Designing a minibinder against a universal stress protein

This site on a universal stress protein poses a mixed chemical problem. Its strands offer backbone groups that can form hydrogen bonds, while hydrophobic side chains lie close to charged ones. A binder has to cover the greasy surface without leaving polar groups cut off from both water and partners.

Target sequence: MKILLAIDGSDFSKVAIHELIKMTLSSNSEIHIINVYEVPKTTDLGLHTMGGRIGNYIEEIRSNAQKLGNKIVSEAFDKIKAENKALTITTSVVSGLPKSTIYEKAEDWGADLIVVGSQGHGALSRLVLGSVSQYLTTNAKCSVLIARDRNKK

Starting minibinder, 66 residues: SPYTMRAVYNPDTGRYVFIVYFSDSPVPLYIAPSPSGDDDDPEEIYRRARREAEEIVRRFEPRRRQ

Computed backbone of the complex, before any changes:
């Protein structure tokens, strides 16, 4: 079974890790842990620069996001591996739009299940999901498991 | 039963989302099963989606060793 775990370091992601750990998985199961971060484009900043100062600022943002992303996936790896040492676990930290990048990784890797945390409001007759979770439940060609925080907001 | 399950159908995508309430947890899980193939029978689409959701839920049911 191939499981794509998508995390951003939020409390919702911590819940998703916890729920994944509770699952009974076969010893031949594989987990890929992905963190996706966004970096502003120069056009988004609305600045016309000579001398590359905007480029240095954007690279600092990217470097910090990559460093944070590496910490996020490493901590998740350690938690999951501690609970099931037989699992094959791989990680990636990728710049892009979260919903499309997670979708494309699931397709390219051949995920059987995507696991995400979601901000969600328990509307009585309706499910209200965060943007990533709603996109995946609409578009993903595999199953999607959505974990929510116990703390209602 | 150790859980209850409620189905929410999206007619625009033809997909179900199952809201799963475990008896020992105050917070539900949400499961969107993989889309069915080219099956026009609405009842068969539901049964396959529900079966897949139940398969995922079974992975959360610890079994005692004998």
């Amino acid at each position: 079974m191939k499981i794509l775990l998508a995390i951003d370091g939020s409390d919702f992601s911590k819940v998703a890790i916890h729920e994944l750990i509770k699952m009974t998985l076969s010893s031949n199961s594989e987990i890929h842990i992905i963190n996706v971060y966004e970096v502003p484009k120069t056009t988004d900043l609305g600045l016309h620069t000579m001398g590359g100062r905007i480029g240095n600022y954007i690279e600092e943002i990217r470097s910090n996001a990559q460093k944070l992303g590496n910490k996020i996936v490493s901590e998740a790896f350690d938690k999951i591996k501690a609970e099931n040492k037989a699992l094959t676990i791989t990680t990636s930290v990728v710049s892009g739009l979260p919903k499309s990048t997670i979708y494309e990784k699931a397709e390219d890797w051949g995920a059987d299940l995507i696991v995400v945390g979601s901000q969600g409001h328990g509307a009585l007759s309706r499910l209200v999901l965060g943007s990533v979770s709603q996109y995946l439940t609409t578009n993903a060609k595999c199953s999607v498991l959505i974990a929510r925080d116990r703390n209602k907001k | 039963s150790p859980y209850t399950m409620r189905a929410v159908y999206n007619p625009d995508t033809g997909r179900y989302v199952f809201i799963v309430y475990f008896s020992d947890s105050p917070v539900p899980l949400y499961i969107a099963p993989s889309p069915s193939g080219d099956d026009d029978d609405p009842e068969e689409i539901y049964r396959r989606a529900r079966r897949e959701a139940e398969e995922i839920v079974r992975r959360f049911e610890p079994r005692r060793r004998q």

All structures and outcomes here are computed, and none has been checked by experiment.

At the start, the binder's third strand pairs with the target strand carrying Val144 and Ile146, and its helix lies against target Lys22 and Met23. Each round alters the best design so far. Residues belong to the binder unless marked as the target's.

1. What does Leu29Ile do in the third strand? Prediction: Predicted affinity increases, and the change is kept. Leucine rests against target Glu19, Leu145 and Ala147, while isoleucine retains the first two. Val27 also loses touch with target Asp149, and Ile31 with target Leu145. These losses do not explain a gain, but isoleucine branches next to the backbone, a shape that may suit the strand better.

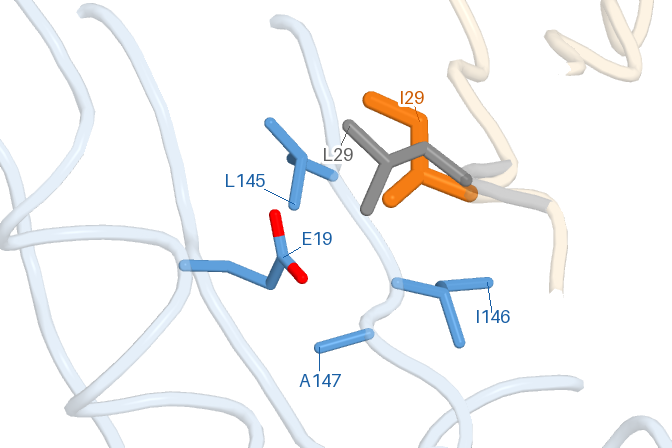
Leu29Ile is shown with target Glu19, Leu145, Ile146 and Ala147, the old side chain in gray, the new in orange and the target residues in blue. Dashes in these pictures mark polar contacts in a single prediction; the text counts only contacts that most of the models share.

2. How does the design respond to Ala32Tyr in the third strand and Phe60Arg in the helix? Prediction: The calculation strongly disfavors the pair, which is dropped. Tyr32 preserves alanine's contacts and also reaches target Ile146. Arg60 forms a salt bridge with target Glu19, but gives up phenylalanine's contact with target Leu145 and brings a positive charge near target Lys22. Lost hydrophobic packing, charge repulsion or the bulk of tyrosine could each contribute.

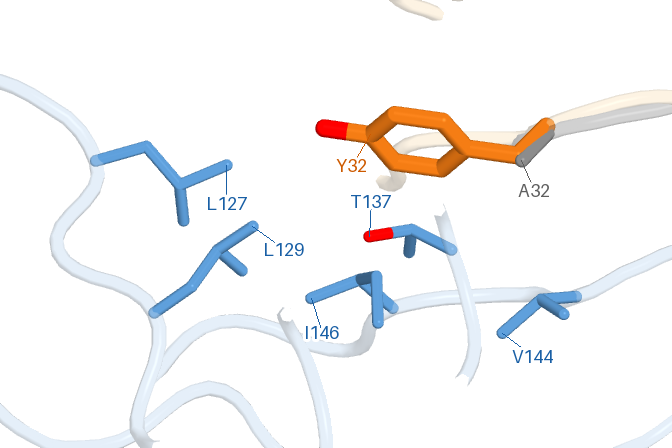
Ala32Tyr appears among target Leu127, Leu129, Thr137, Val144 and Ile146.

3. What follows from Thr13Ser in a loop and Arg59Leu in the helix? Prediction: Together they are predicted to be advantageous, and both carry forward. Ser13 touches target Thr138 as threonine does. Leu59 gives up some of arginine's hydrogen bonding to target Thr24 but keeps the bond between their backbones, and it adds target Leu25 to the contacts with target Met1 and Met23. Leucine plausibly suits this greasy patch, although the round does not separate the two changes.

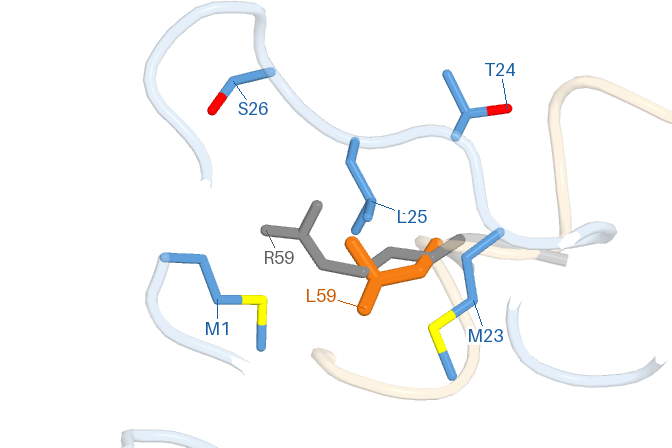
Arg59Leu is drawn with target Met1, Met23, Thr24 and Leu25.

4. What is the effect of Ser34Tyr, in the loop after the third strand? Prediction: Predicted affinity decreases, so serine stays. Tyrosine retains the contact with target Cys142 and the backbone hydrogen bond to target Ser143. It also reaches target Lys141, but Pro35 loses its own contact with that lysine, suggesting that the ring displaces a neighbor.

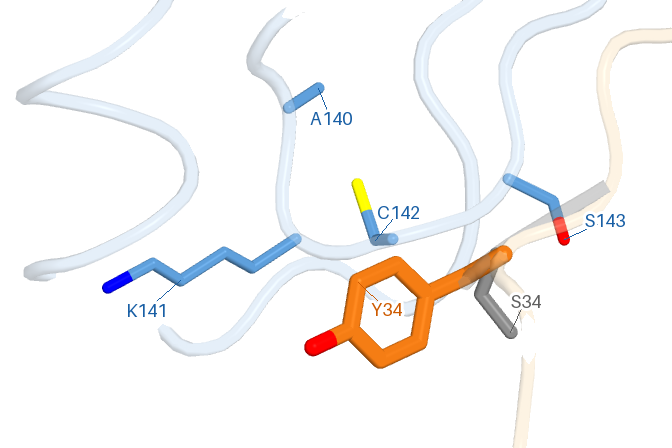
Ser34Tyr is shown beside target Ala140, Lys141, Cys142 and Ser143.

5. What happens when the helix takes Glu52Met and Arg63Ile? Prediction: The pair is predicted to be tolerated, with no clear gain, and is not adopted. Met52 only grazes target Ser143, to which glutamate makes a hydrogen bond, and Ile63 loses arginine's contact with target Lys22. Elsewhere, Arg15 gains packing against target Thr137, and Ser34 bonds to the backbone of target Lys141. The lost contacts may be minor, or the new ones may compensate.

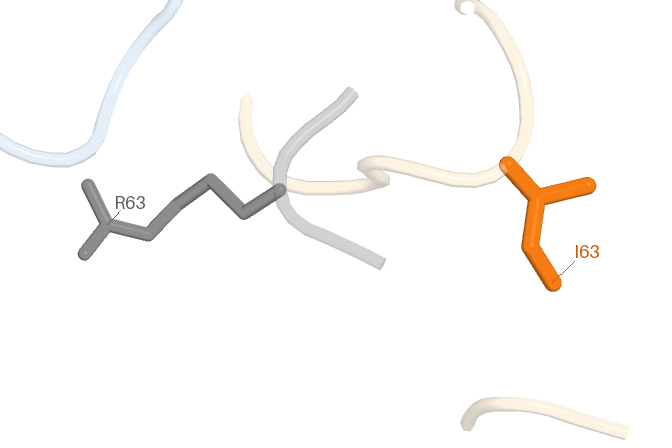
Arg63Ile is shown with the old binder laid onto the new pose and no target residue near enough to draw.

6. How do Pro35Trp in a loop and Arg63Trp in the helix fare? Prediction: The calculation disfavors them, and neither is kept. Proline sits against target Lys141, whereas Trp35 merely brushes it and target Ala140. Trp63 loses the contact with target Lys22 and finds no lasting replacement. Neither position appears to offer a pocket for a large aromatic ring.

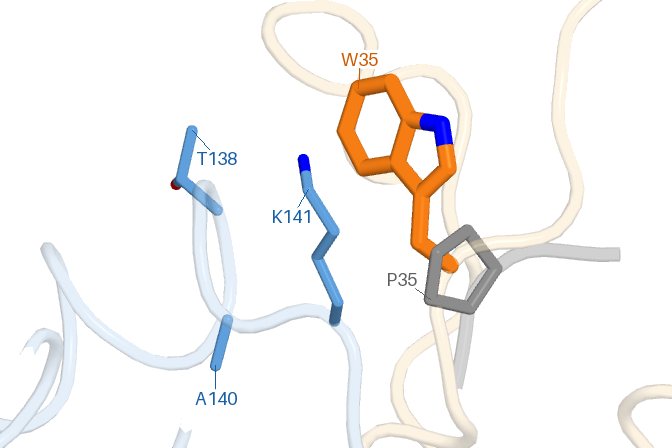
Pro35Trp appears with target Thr138, Ala140 and Lys141.

7. Does Arg63Ala alone make a difference? Prediction: Predicted affinity is essentially unchanged, and arginine remains. Shortening this helix side chain removes its contact with target Lys22, while Val27 picks up target Asp149. Arg63 therefore seems to contribute little, which makes Pro35Trp the likelier source of the decline in round 6.

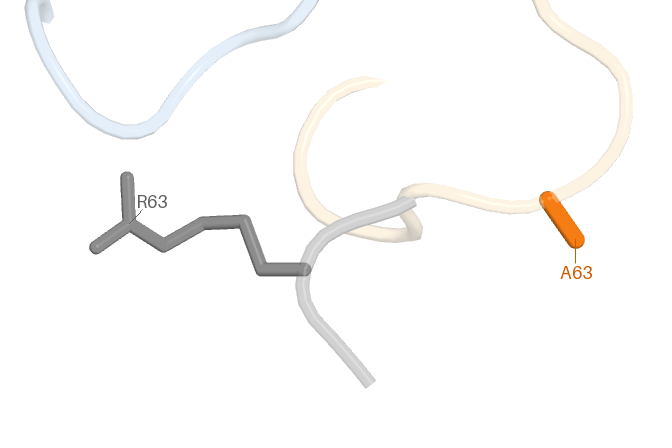
Arg63Ala is shown with the old binder superimposed on the new pose and no target residue within drawing range.

8. What comes of combining Glu52Leu and Leu59Ile in the helix? Prediction: Predicted affinity decreases sharply, and both are discarded. Leu52 loses the hydrogen bond to target Ser143. Ile59 still touches target Met1 and Met23, but loses target Leu25 and the backbone bond with target Thr24. Since round 5 tolerates the loss of Glu52, suspicion leans toward Ile59, whose branching is less suited to a helix, though Leu52 may share the blame.

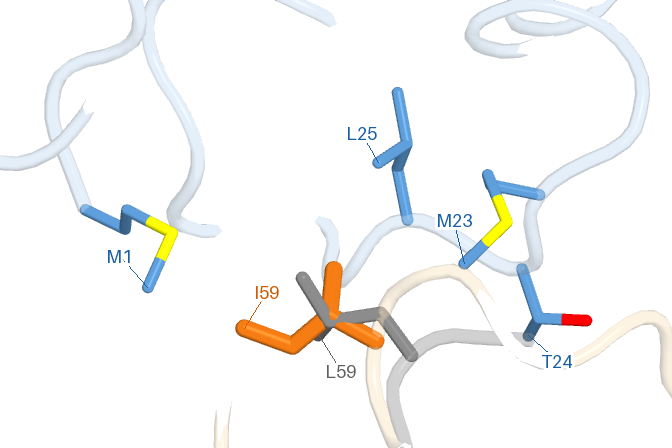
Leu59Ile is drawn beside target Met1, Met23, Thr24 and Leu25.

9. What does Val27Tyr do at the start of the third strand? Prediction: The calculation is indifferent to it, so valine stays. Valine touches target Arg148 and Arg150, while tyrosine touches only the latter, and Tyr30 loses contact with target Leu129. There seems to be room for a ring here, but no reward for it.

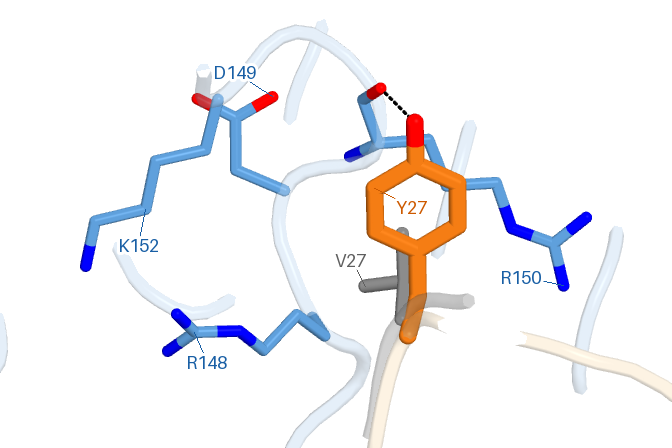
Val27Tyr is shown with target Arg148, Asp149, Arg150 and Lys152.

10. How does Pro33Asn, just past the third strand, affect the design? Prediction: It is predicted to be severely damaging and is rejected. Proline has only a glancing contact with target Ser143, and asparagine just skims target Cys142 and Ser143. Tyr30 loses target Leu129, but that happens harmlessly in round 9. The contacts do not explain the drop, so proline's rigid ring may matter by shaping the loop.

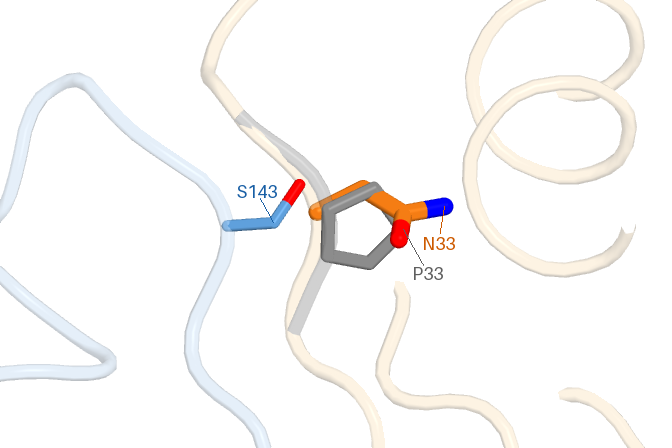
Pro33Asn appears next to target Ser143.

11. What about Pro33Ala in that loop with Glu52Ile in the helix? Prediction: The pair is heavily disfavored by the calculation and set aside. Ala33, like proline, scarcely meets target Ser143, and Ile52 cannot make glutamate's hydrogen bond to it. Phe22 and Ser25 gain contacts with target Arg150, but Val27 loses that partner, Ile29 loses target Glu19 and Pro35 loses target Lys141. A looser loop could account for this rearrangement, although Ile52 may also contribute.

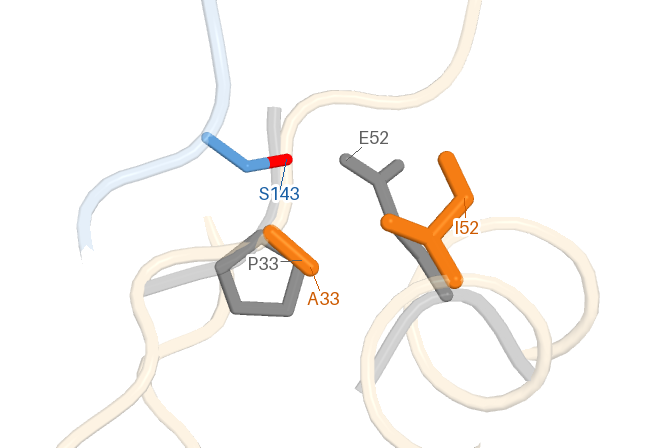
Glu52Ile and Pro33Ala are drawn with target Ser143.

12. What results from Arg6Leu in the first strand and Arg15Gly in the second? Prediction: There is a large decrease in predicted affinity, and both arginines stay. Arg6 has only a faint contact with target Leu124 to lose. Arg15 hydrogen bonds to the backbone of target Thr137 and Ala140, whereas glycine makes no lasting contact. A new bond from Asn10 to target Thr138 does not make up the difference. Losing Arg15 is the more plausible cause, especially as glycine tends to weaken strands.

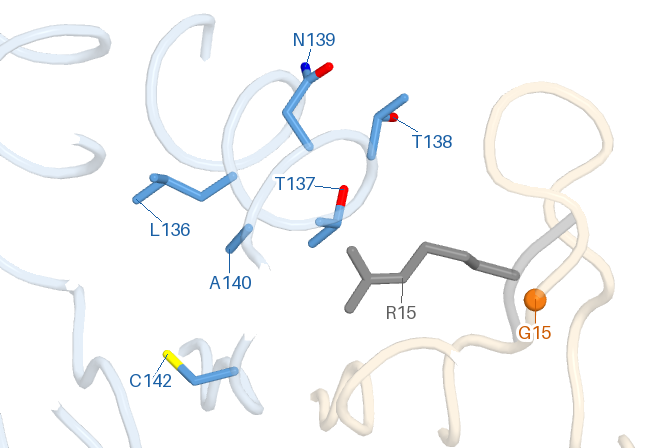
Arg15Gly is shown with target residues including Thr137, Thr138, Ala140 and Cys142.

13. How do Ala32Gly in the third strand and Glu52Thr in the helix work out? Prediction: They are predicted to be highly damaging and are not retained. Beforehand, Ala32 touches target Thr137 and pairs with the backbone of target Val144, while Glu52 bonds to target Ser143. The variant cannot be placed reliably on the target, so its contacts are unknown. Glycine may loosen the pairing strand, but its effect cannot be separated from threonine's.

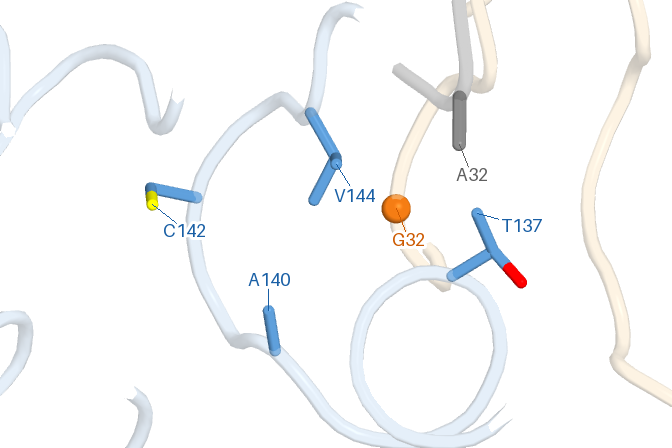
Ala32Gly is laid onto the earlier design's pose, beside target Thr137, Ala140, Cys142 and Val144.

14. What do Val17Glu in the second strand and Pro33Ala in the loop do together? Prediction: Predicted affinity decreases steeply, leaving the best design so far unchanged. Valine lies against target Leu127, a hydrophobic contact that charged glutamate does not maintain. Ala33 stays at the fringe of target Ser143, and new packing by Arg15 and Ile56 brings no rescue. Either change could be responsible, though each variant lacking Pro33 fares very poorly.

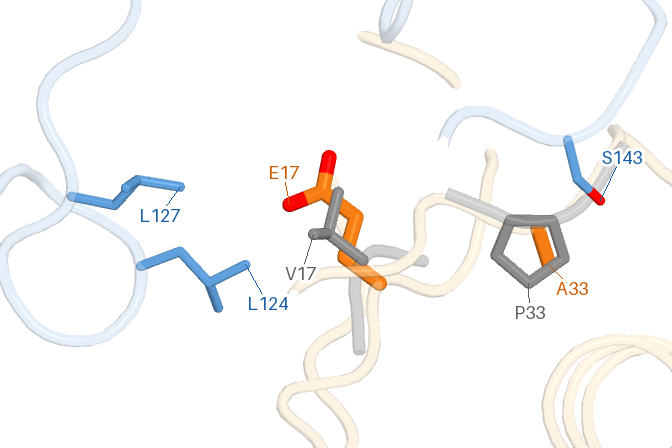
Val17Glu and Pro33Ala appear with target Leu124, Leu127 and Ser143.

15. What if the third strand carries Ile29Trp and Ile31Ser? Prediction: The calculation disfavors this by a wide margin, and both isoleucines remain. Ile29 nestles against target Glu19 and Leu145, and Ile31 lightly touches target Val144. No trustworthy arrangement emerges for the variant, so new contacts cannot be read. Tryptophan may be too bulky, or serine may remove hydrophobic support for the strand.

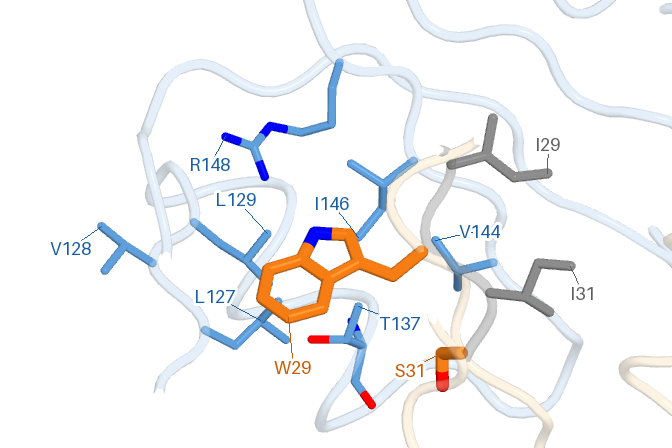
Ile29Trp and Ile31Ser are laid onto the earlier design's pose, with target residues including Leu127, Val144, Ile146 and Arg148.

16. What if that strand carries Pro28Thr and Ala32Ile? Prediction: Predicted affinity increases, and both join the best design so far. Proline hardly reaches target Arg148, whereas threonine, which has the backbone NH that proline lacks, pairs with that residue's backbone and bonds to target Arg150. Ser25 and Pro26 also gain bonds to target Arg150. Ile32 keeps alanine's contacts and adds packing against target Val144 and Ile146. Longer strand pairing, fuller packing or both may outweigh the losses, which include Val17's contact with target Leu127.

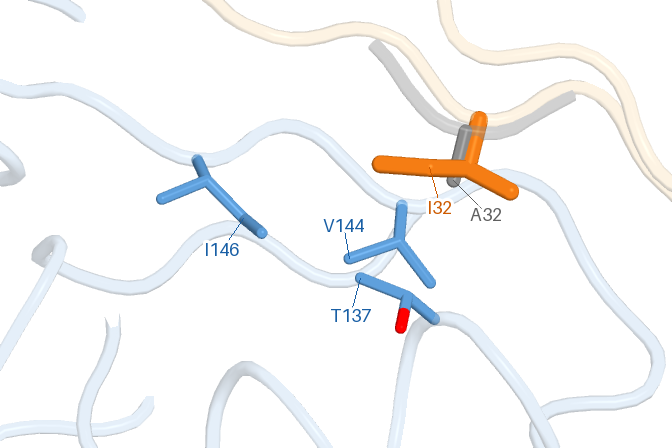
Ala32Ile is drawn with target Thr137, Val144 and Ile146.

17. What is the effect of Ile32Asn alone? Prediction: The change is predicted to be very damaging, so isoleucine stays. Asparagine loses the packing against target Thr137, Val144 and Ile146 and the backbone bond to target Val144, leaving only faint contacts. The binder shifts, parting Ser13 from target Thr138 and Arg15 from target Ala140 and Cys142. As the two side chains are similar in size, asparagine's polarity and weaker preference for strands are the likely causes.

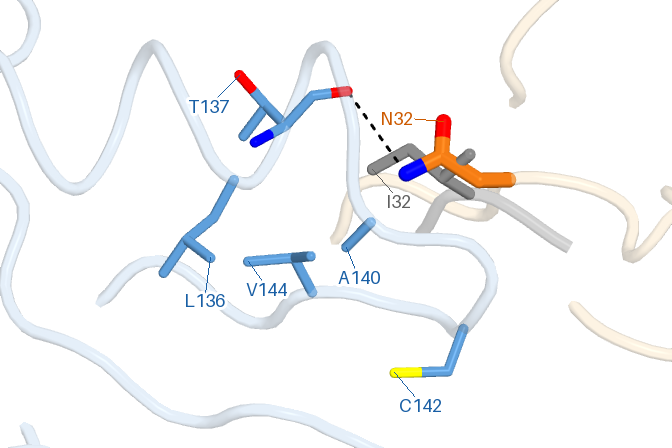
Ile32Asn is shown with the old binder laid onto the new pose, near target Leu136, Thr137, Ala140, Cys142 and Val144.

The best design overall comes from round 16 and carries Thr13Ser, Pro28Thr, Leu29Ile, Ala32Ile and Arg59Leu. The calculation strongly favors it over the start and models its interface with confidence.

Final sequence: SPYTMRAVYNPDSGRYVFIVYFSDSPVTIYIIPSPSGDDDDPEEIYRRARREAEEIVRLFEPRRRQ

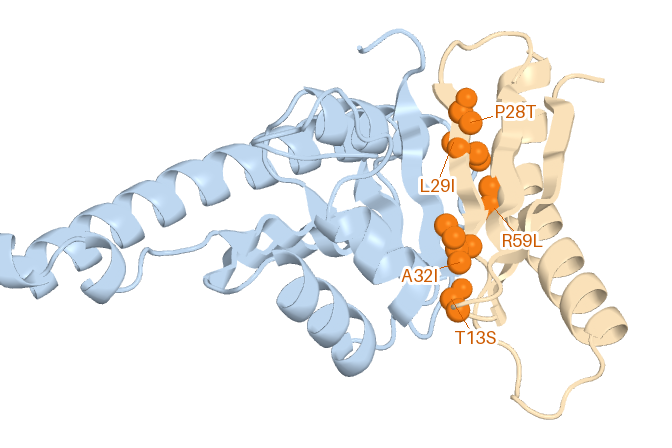
The whole final complex has the target in pale blue and the binder in pale orange, with side chains that differ from the start as orange spheres.

For this target, the predictions favor a binder strand whose backbone pairs through positions 28, 30 and 32 with target Arg148, Ile146 and Val144. The favored strand has threonine at 28, tyrosine at 30 and hydrophobic, branched isoleucines at 29 and 32. In the helix, nonpolar Leu59 and Phe60 cover target Met1, Met23 and Leu145, while Arg15 on the second strand donates hydrogen bonds to the backbone of target Ala140 and Cys142. Pro33 appears important despite hardly meeting the target. Positions 27 and 63 allow some variation, and the role of Glu52 is unresolved because it never changes alone.

The predictions argue most directly against asparagine at 32 or 33 and tyrosine at 34. Paired changes also suggest avoiding glycine at 15 or 32, large rings at 29, 32 or 35, charge at 17 or 60, and isoleucine at 59.